The binder covers a largely helical surface of a putative transcriptional regulator from Bacillota, where charged side chains lie beside a small hydrophobic patch. It is an antibody Fv, and its residues carry the label HC (heavy chain) or LC (light chain), numbered sequentially along each chain; unlabelled residues belong to the target. All structures and outcomes here come from computation, with no affinities measured.

Target sequence: MTRHKRERFKQLRRAYGTQDKVGAAVGVTGTMIRYIENGNATPSGKLMLKLSFLFDTPVNELFPDVEMEAQSEAVLDALR

Starting design: VH: EVQLVESGGGVVQPGRSLRLSCAASGFTFRRNMMHWVRQAPGKGPEWVAVIAPGRGISHSADSVKGRFTISRDNSFNTLYLQMNSLGPEDTAVYYCARLVQSSGSGYPDEDRAFWGQGTLVTVSS VL: QSVLTQPPSVSGAPGQRVTISCTGSSSNIGAGEDVHWYQQLPGRAPKLLIFDDNKRPSGVPDRFSGSKSGTSASLAITGLQTEDEAYYYCQSFDQSINSSVFGGGTKVTVL

Predicted starting complex, target first:
């Protein structure tokens, strides 16, 4: 089911154009965009914001897996 | 309840223009990617265009590129297709659709893709 | 022509099993792209039947199943019923043309 954990990113990228075209727009390679899209890399905070701006879509919708990890870590930290 | 209601179809002569509309309700329209898909008589569906929530993010099939323009008005939950330079090959039922996409952790499985009832466009001399 | 190839028709008696093939290429199904299936009753819009190769939405009977291998996908209908008489379409995505792509459709006839 969640093999493509960043499906919203993937669909927005497809509407924008090729992975190379998105990479050029945000200053990385198309290969890096492919890794990010497929969940095989997590972009830096700055790159996340660039992608969020490019797609006019909140970071938590582009990267729901990262949001989930961050929320889980914040709950554990608060219980300290 | 998701509803997509297309309008604006009709009979036109070759070379003319039509503008299709699709009224959407029952989901958060402004955050969804929306599609036009057409189906010529007796044939399978053909994807026409997609528009994303973001500014100016849209893409269309090569067969209609430069002639058709997809747009949206999020204030009125309405999707549009401007069709210029129509030819007989554009004769089809045009569907407004939400196709399968992953943003739907808040969407039931049966609502992952939803098509309207369509509006018929006939291009004939 | 449709990018994905389906047989134009298949038929079966009530209670039998029918299968519908959906043949793509290395730029779509063969590239690992998901396959979705739609049922279209006469005069109606297509309705989602199977998504992500083999998953059923709520309300779709378990006699409908999907599978994918190589460059092809298959929809199986077991326990065929008269209400299953409809057109069935497969859908995927083609990376080379950056577009959603569909099959030409298969009419299922219940004898």
């Amino acid at each position: 089911m969640t093999r493509h954990k960043r499906e919203r990113f993937k669909q927005l990228r497809r509407a924008y154009g090729t992975q190379d075209k998105v990479g050029a727009a945000v200053g990385v390679t198309g290969t890096m965009i492919r890794y990010i899209e497929n969940g095989n890399a997590t972009p830096s905070g700055k790159l996340m914001l660039k992608l969020s701006f490019l797609f006019d879509t909140p970071v938590n919708e582009l990267f729901p897996d990262v949001e989930m990890e961050a929320q889980s870590e914040a709950v554990l930290d608060a219980l300290r | 309840e998701v509803q997509l209601v297309e309008s604006g179809g009709g009979v036109v002569q070759p070379g003319r223009s039509l503008r299709l509309s699709c009224a959407a309700s029952g989901f958060t329209f402004r955050r969804n990617m929306m599609h036009w898909v057409r189906q010529a008589p007796g044939k399978g569906p053909e994807w026409v265009a997609v528009i994303a929530p973001g500014r100016g993010i849209s893409h269309s099939a090569d067969s209609v590129k430069g002639r058709f323009t997809i747009s949206r008005d999020n204030s009125f939950n309405t999707l549009y297709l401007q069709m210029n330079s129509l030819g007989p090959e554009d004769t089809a039922v045009y569907y407004c659709a939400r196709l399968v996409q992953s943003s739907g952790s808040g969407y039931p499985d049966e609502d992952r893709a939803f098509w309207g009832q369509g509006t018929l466009v006939t291009v004939s001399s | 022509q449709s990018v994905l190839t389906q047989p134009p028709s298949v038929s079966g008696a009530p209670g039998q099993r029918v299968t519908i093939s959906c043949t793509g290429s290395s730029s779509n199904i063969g590239a690992g792209e998901d396959v979705h299936w739609y049922q279209q009753l006469p005069g109606r819009a297509p309705k989602l039947l199977i998504f992500d190769d083999n998953k059923r939405p709520s309300g779709v009977p378990d006699r409908f199943s999907g599978s994918k291998s190589g460059t092809s996908a298959s929809l199986a209908i077991t326990g065929l019923q008269t209400e299953d008489e409809a057109y069935y379409y497969c859908q995927s995505f083609d990376q080379s043309i950056n577009s959603s792509v569909f099959g030409g459709g298969t009419k299922v006839t219940v004898l």

In the starting model, HC Met33 and HC Gln101 rest on Gln11, while HC Ile57 covers Ala15, Tyr16 and Phe55. HC Arg31 pairs with Glu61, and LC Glu33, LC Phe93 and LC Asn98 gather around Arg14. Each candidate is made from the best design so far and compared with it.

The first candidate changes HC Met33 to Val, HC Gln101 to Glu and LC Ser100 to Tyr, and predicted binding is greatly improved. HC Val33 in CDR-H1 stays against Gln11 but leaves Ala15. In CDR-H3, HC Glu101 replaces simple packing with a hydrogen bond to Gln11 and a salt bridge to Arg8. Where the serine had no stable contact, LC Tyr100 in CDR-L3 lies against Arg14 and hydrogen-bonds to the Ala15 backbone. These polar links plausibly help, although the pose shifts and no change can be credited alone. All three are carried forward.

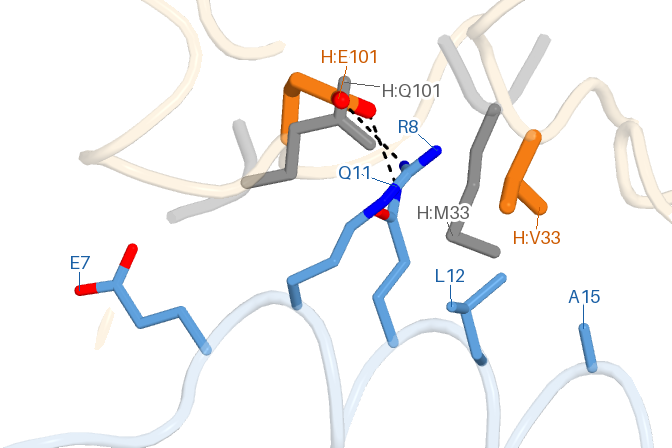
HC Met33 to Val and HC Gln101 to Glu, with old side chains gray, new ones orange, and target residues including Arg8, Gln11 and Ala15 blue. Here and below, any dashes link polar atoms that lie close in one sampled model; some don't hold up in repeat predictions, and the text doesn't count them.

Combining HC Pro53 to Val with LC Glu33 to Tyr is predicted to impair binding severely. The CDR-H2 proline only grazes Arg8 and Leu12, whereas the CDR-L1 glutamate forms salt bridges with Arg13 and Arg14. Losing that charge is a likely cause, but the candidate cannot be placed reliably on the target, so its contacts are unknown.

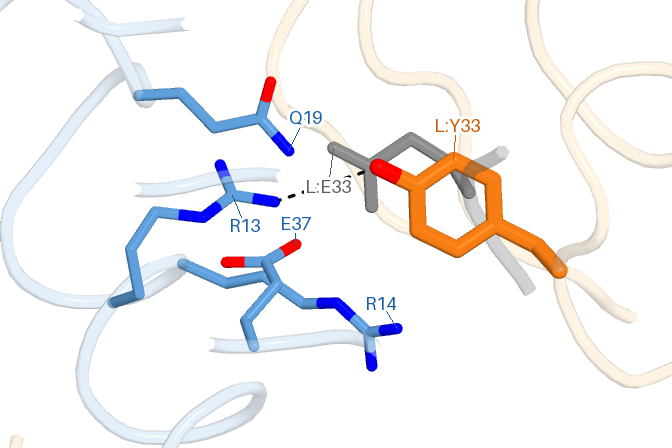
LC Glu33 to Tyr near Arg13, Arg14 and Glu37.

With HC His59 to Trp and HC Gly104 to Asn, predicted binding is reduced. The tryptophan in CDR-H2 preserves the histidine's packing on Ala15 and its bond to that residue's backbone, and the asparagine in CDR-H3 adds a hydrogen bond to the Glu61 backbone. However, HC Ile57 comes away from Ala15 and Phe55, perhaps because the larger ring nearby disturbs its loop.

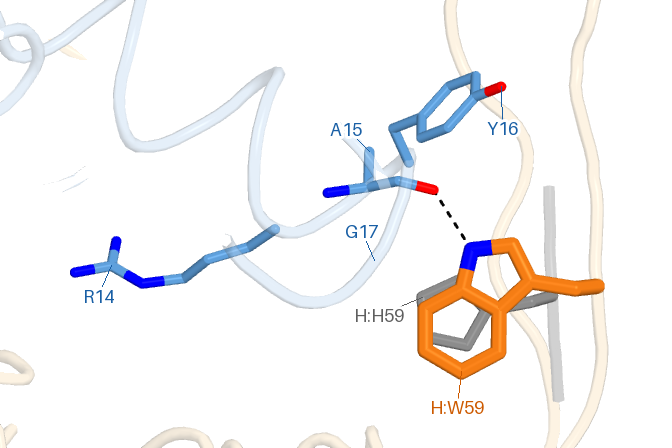
HC His59 to Trp beside Arg14, Ala15 and Tyr16.

Changing LC Phe93 to Asp gives a much poorer predicted binder. The CDR-L3 ring that lay against Arg14 gives way to salt bridges with Lys10 and Arg14. The pose shifts, LC Glu33 loses its own bridge to Arg14, and HC Glu101 loses its bond to Gln11. With acidic partners already around it, Arg14 seems better served here by an aromatic surface.

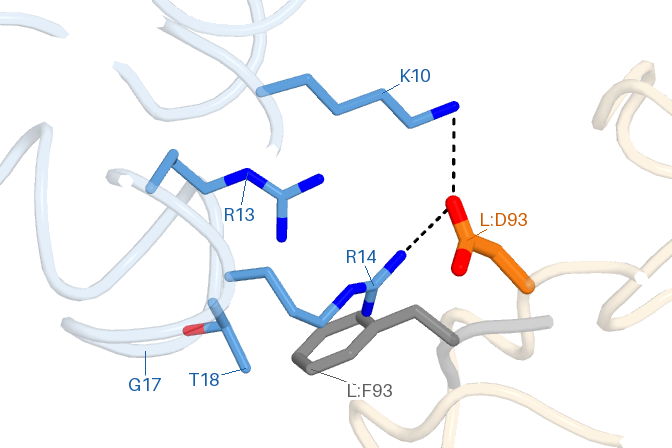
LC Phe93 to Asp with Lys10, Arg13 and Arg14.

HC Ile57 to Arg, in CDR-H2, is predicted to destabilize the complex. Isoleucine spans Ala15, Tyr16 and Phe55, but arginine retains only Tyr16. A long, charged side chain probably fits this hydrophobic patch poorly, and new contacts from HC Arg55 to Phe53 and Asp56 do not make up the difference.

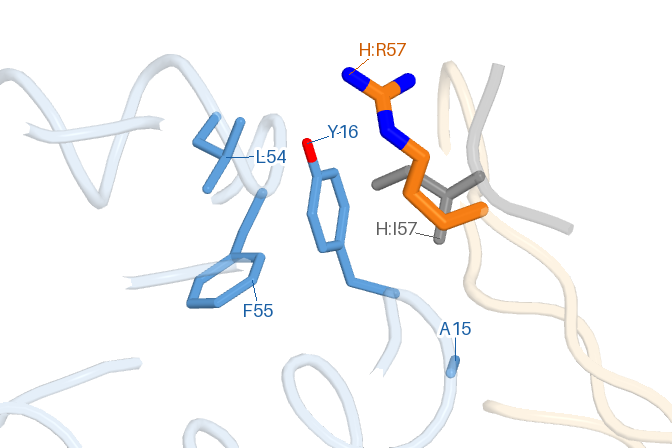
HC Ile57 to Arg facing Ala15, Tyr16 and Phe55.

The next candidate pairs HC Ser58 to Arg with LC Tyr100 to Arg, and predicted binding is essentially unchanged. LC Arg100 gives up the tyrosine's bond to Ala15 and only brushes Arg14. Meanwhile HC Arg58, replacing a serine that scarcely reached Ala15, bonds to it backbone to backbone, as does HC His59. Gains and losses may cancel, and neither change is kept.

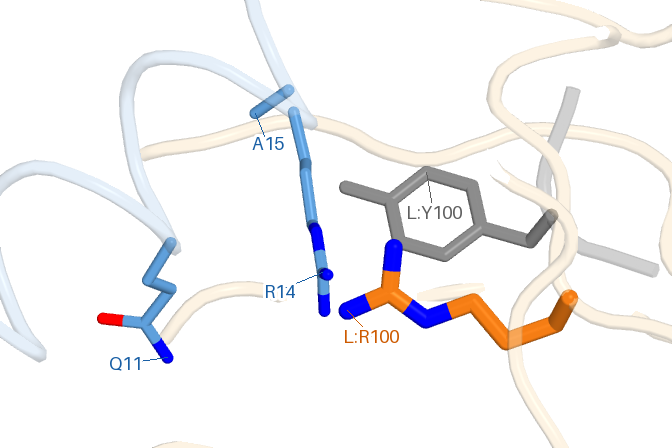
LC Tyr100 to Arg near Gln11, Arg14 and Ala15.

HC Arg55 to Asn together with LC Asn98 to Thr sharply reduces predicted binding. Beforehand, the CDR-H2 arginine is in marginal contact with Asp56, and the CDR-L3 asparagine rests on the loop residues Gly17 and Thr18. No dependable model of the new complex emerges, and these modest contacts do not explain so large a loss.

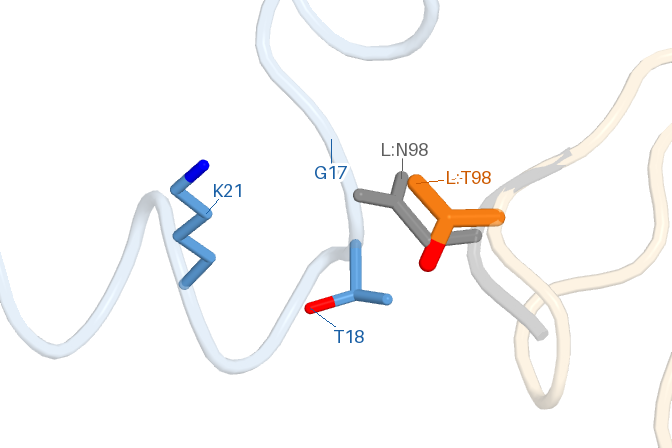
LC Asn98 to Thr beside Gly17, Thr18 and Lys21.

A candidate carrying HC Val33 to Phe, HC Glu101 to Val and LC Tyr100 to Lys is a far poorer predicted binder. It removes the acid that engages Arg8 and Gln11 and the ring that covers Arg14, while adding bulk where valine meets Gln11. Any of these could be responsible, and the resulting pose is too uncertain to interpret.

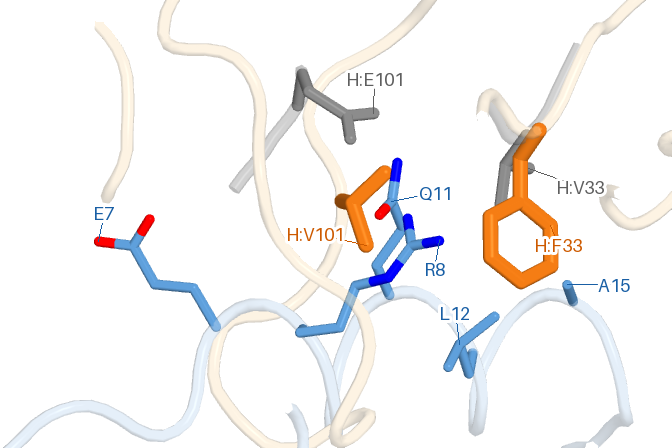
HC Val33 to Phe and HC Glu101 to Val with Arg8, Gln11 and Ala15.

On its own, LC Glu33 to Phe is predicted to destabilize the complex greatly. Phenylalanine cannot reproduce the salt bridges to Arg13 and Arg14, and the model finds no trustworthy placement. As with the earlier tyrosine, the result suggests that this position needs its negative charge, despite the nearby Glu37.

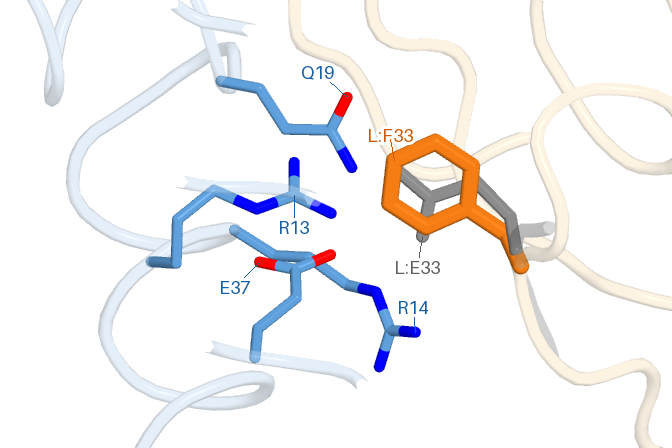
LC Glu33 to Phe with Arg13, Arg14 and Glu37.

Within CDR-H3, HC Ser102 to Ile and HC Gly104 to Thr are together predicted to improve binding. Like the serine, the isoleucine lies against Glu7 and Arg8, and it may cover the aliphatic parts of their side chains more fully. The threonine, like the glycine, has no consistent target contact. Elsewhere, the HC Arg55 backbone gains a hydrogen bond to Asp56. Both changes enter the best design so far.

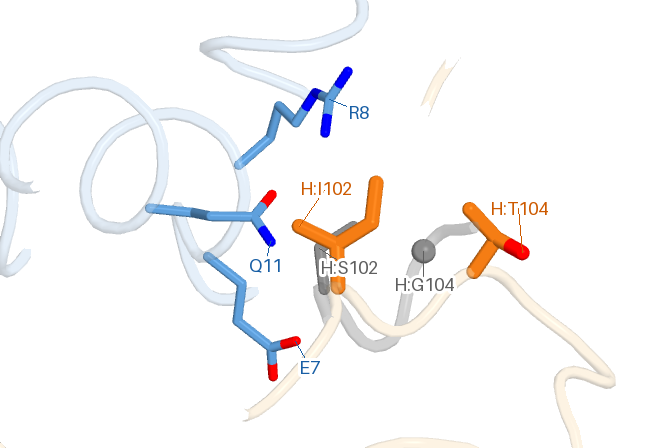
HC Ser102 to Ile and HC Gly104 to Thr with Glu7, Arg8 and Gln11.

When HC Ala52 to Leu, LC Asp34 to Asn and LC Phe93 to Tyr are combined, predicted binding falls steeply. The tyrosine stays on Arg14 and adds a bond to the Gly17 backbone, but neutralizing LC Asp34 in CDR-L1 removes salt bridges to Lys10 and Arg14. The leucine presses on Ala15 and Tyr16, where alanine made little contact, while HC Ile57 loses Ala15 and Phe55. Lost charge pairing and crowding in CDR-H2 are both plausible causes.

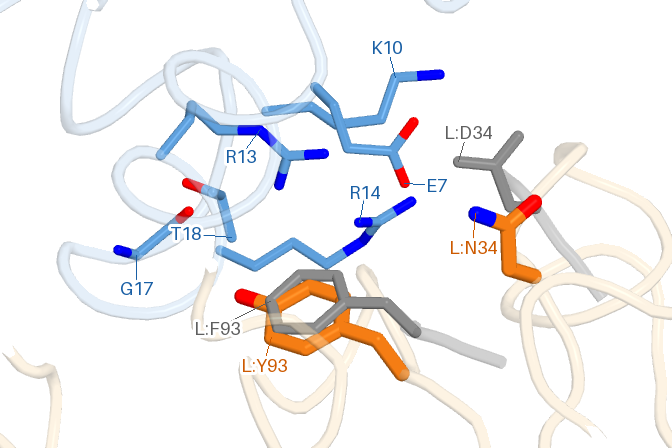
LC Phe93 to Tyr and LC Asp34 to Asn near Lys10, Arg14 and Gly17.

HC Pro53 to Ile with HC Gly54 to His makes a much poorer predicted binder. Both original residues touch the target only lightly. The isoleucine now packs against Leu12 and the histidine finds no lasting partner, while HC Arg55 loses its bond to Asp56 and HC Ile57 leaves Phe55. The proline and glycine may matter mainly for shaping CDR-H2.

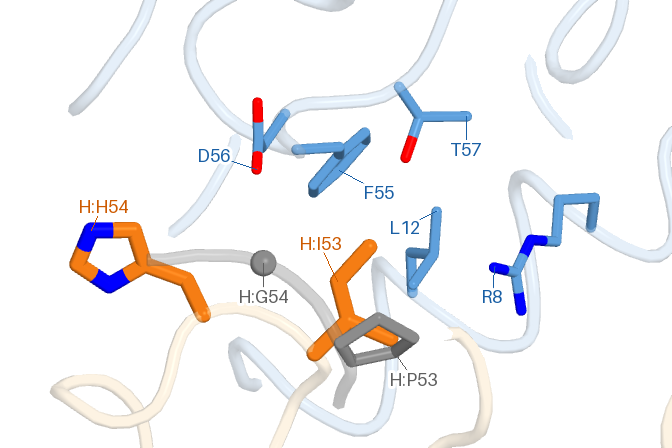
HC Pro53 to Ile and HC Gly54 to His near Leu12, Phe55 and Asp56.

Changing HC Ile102 to Ser is predicted to impair binding. Serine keeps contact with Glu7 but not Arg8, and the pose shifts, breaking the salt bridges from HC Arg112 to Glu7 and from LC Glu33 to Arg13. Because HC Thr104 remains in place, this comparison isolates a contribution from the isoleucine, which is retained.

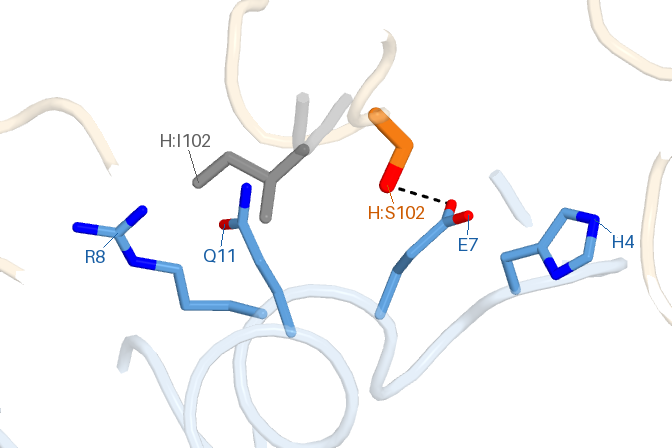
HC Ile102 to Ser beside His4, Glu7 and Arg8.

Together, HC Arg31 to Leu, HC Ile57 to Leu and LC Phe93 to Asp are predicted to destabilize the complex markedly. HC Leu31 in CDR-H1 keeps its backbone bond to Arg8 but forfeits the bridge to Glu61, while HC Leu57 still covers the hydrophobic patch. LC Asp93 again trades packing for bridges to Lys10 and Arg14, now close to the like charge of Glu37, and the pose shifts. Its earlier result makes the aspartate a likely contributor.

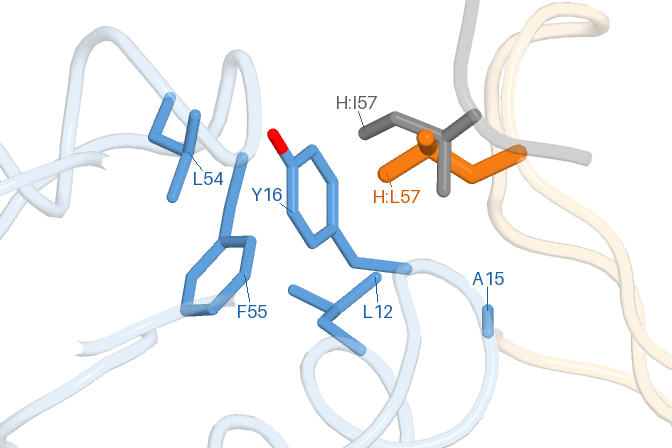
HC Ile57 to Leu facing Ala15, Tyr16 and Phe55.

HC His59 to Arg yields a better predicted binder. Histidine rests on Ala15 and bonds to its backbone, whereas arginine hydrogen-bonds to the backbones of both Arg14 and Ala15. LC Asn98 also gains contact with Lys21. A flexible donor appears to suit the carbonyls near this helix end better than a histidine or tryptophan ring. The change is carried forward.

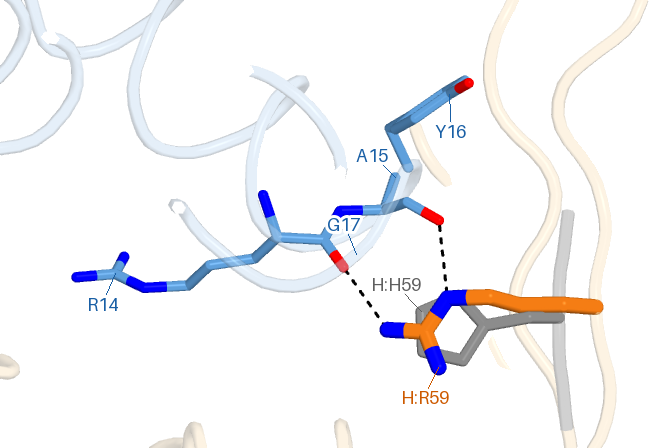
HC His59 to Arg with Arg14, Ala15 and Gly17.

For HC Arg31 to Asn, HC Ala52 to Val and HC Gly54 to Arg in combination, predicted binding is reduced. HC Arg54 packs against Asp56, which glycine hardly reached, and bonds to its backbone, while HC Val52 remains peripheral. The asparagine preserves the backbone bond to Arg8 but loses the Glu61 bridge. HC Arg55 also loses its bond to Asp56, and HC Ile57 again leaves Ala15 and Phe55. These losses apparently outweigh the gain.

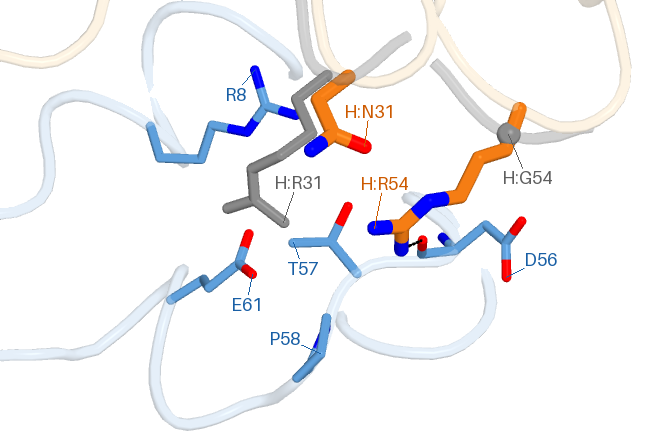
HC Gly54 to Arg and HC Arg31 to Asn near Arg8, Asp56 and Glu61.

The best design overall is therefore the candidate that introduces HC His59 to Arg. It also carries HC Met33 to Val, HC Gln101 to Glu, HC Ser102 to Ile, HC Gly104 to Thr and LC Ser100 to Tyr. Its interface is modelled with confidence, and it is a far better predicted binder than the starting design.

Final design: VH: EVQLVESGGGVVQPGRSLRLSCAASGFTFRRNVMHWVRQAPGKGPEWVAVIAPGRGISRSADSVKGRFTISRDNSFNTLYLQMNSLGPEDTAVYYCARLVEISTSGYPDEDRAFWGQGTLVTVSS VL: QSVLTQPPSVSGAPGQRVTISCTGSSSNIGAGEDVHWYQQLPGRAPKLLIFDDNKRPSGVPDRFSGSKSGTSASLAITGLQTEDEAYYYCQSFDQSINSYVFGGGTKVTVL

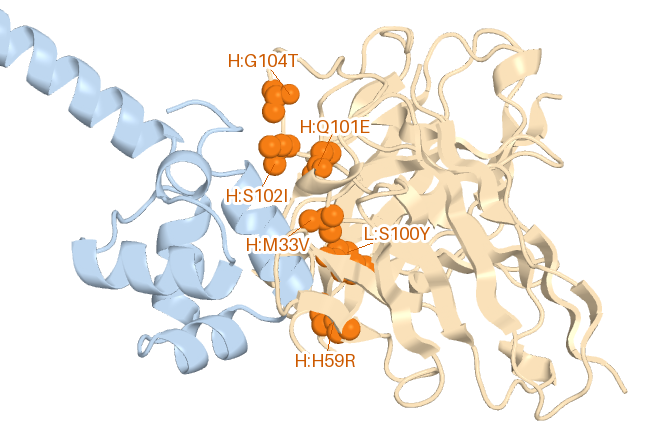
The final complex, with the target pale blue, the binder pale orange and side chains that differ from the start as orange spheres.

Against this target, the predictions favor acids at LC Glu33 and probably LC Asp34 to meet Lys10, Arg13 and Arg14, with the ring of LC Phe93 against Arg14. LC Tyr100 covers the same arginine, though it is replaceable in at least one combination. On the heavy chain, they favor aliphatic side chains at HC Ile57, over Ala15, Tyr16 and Phe55, and at HC Ile102, along Glu7 and Arg8, together with a long hydrogen-bond donor at HC Arg59. The compact HC Val33 and polar HC Glu101 at Gln11, and HC Arg31 opposite Glu61, are supported only by combined changes.

The predictions disfavor an aromatic replacement for LC Glu33, an acid for LC Phe93 and an arginine for HC Ile57. They also argue for caution in enlarging HC Ala52, HC Pro53 or HC Gly54, since every candidate that does so fares worse, albeit alongside other changes. A new salt bridge or hydrogen bond tends not to improve predicted binding when it comes at the cost of packing on Arg14 or the hydrophobic patch.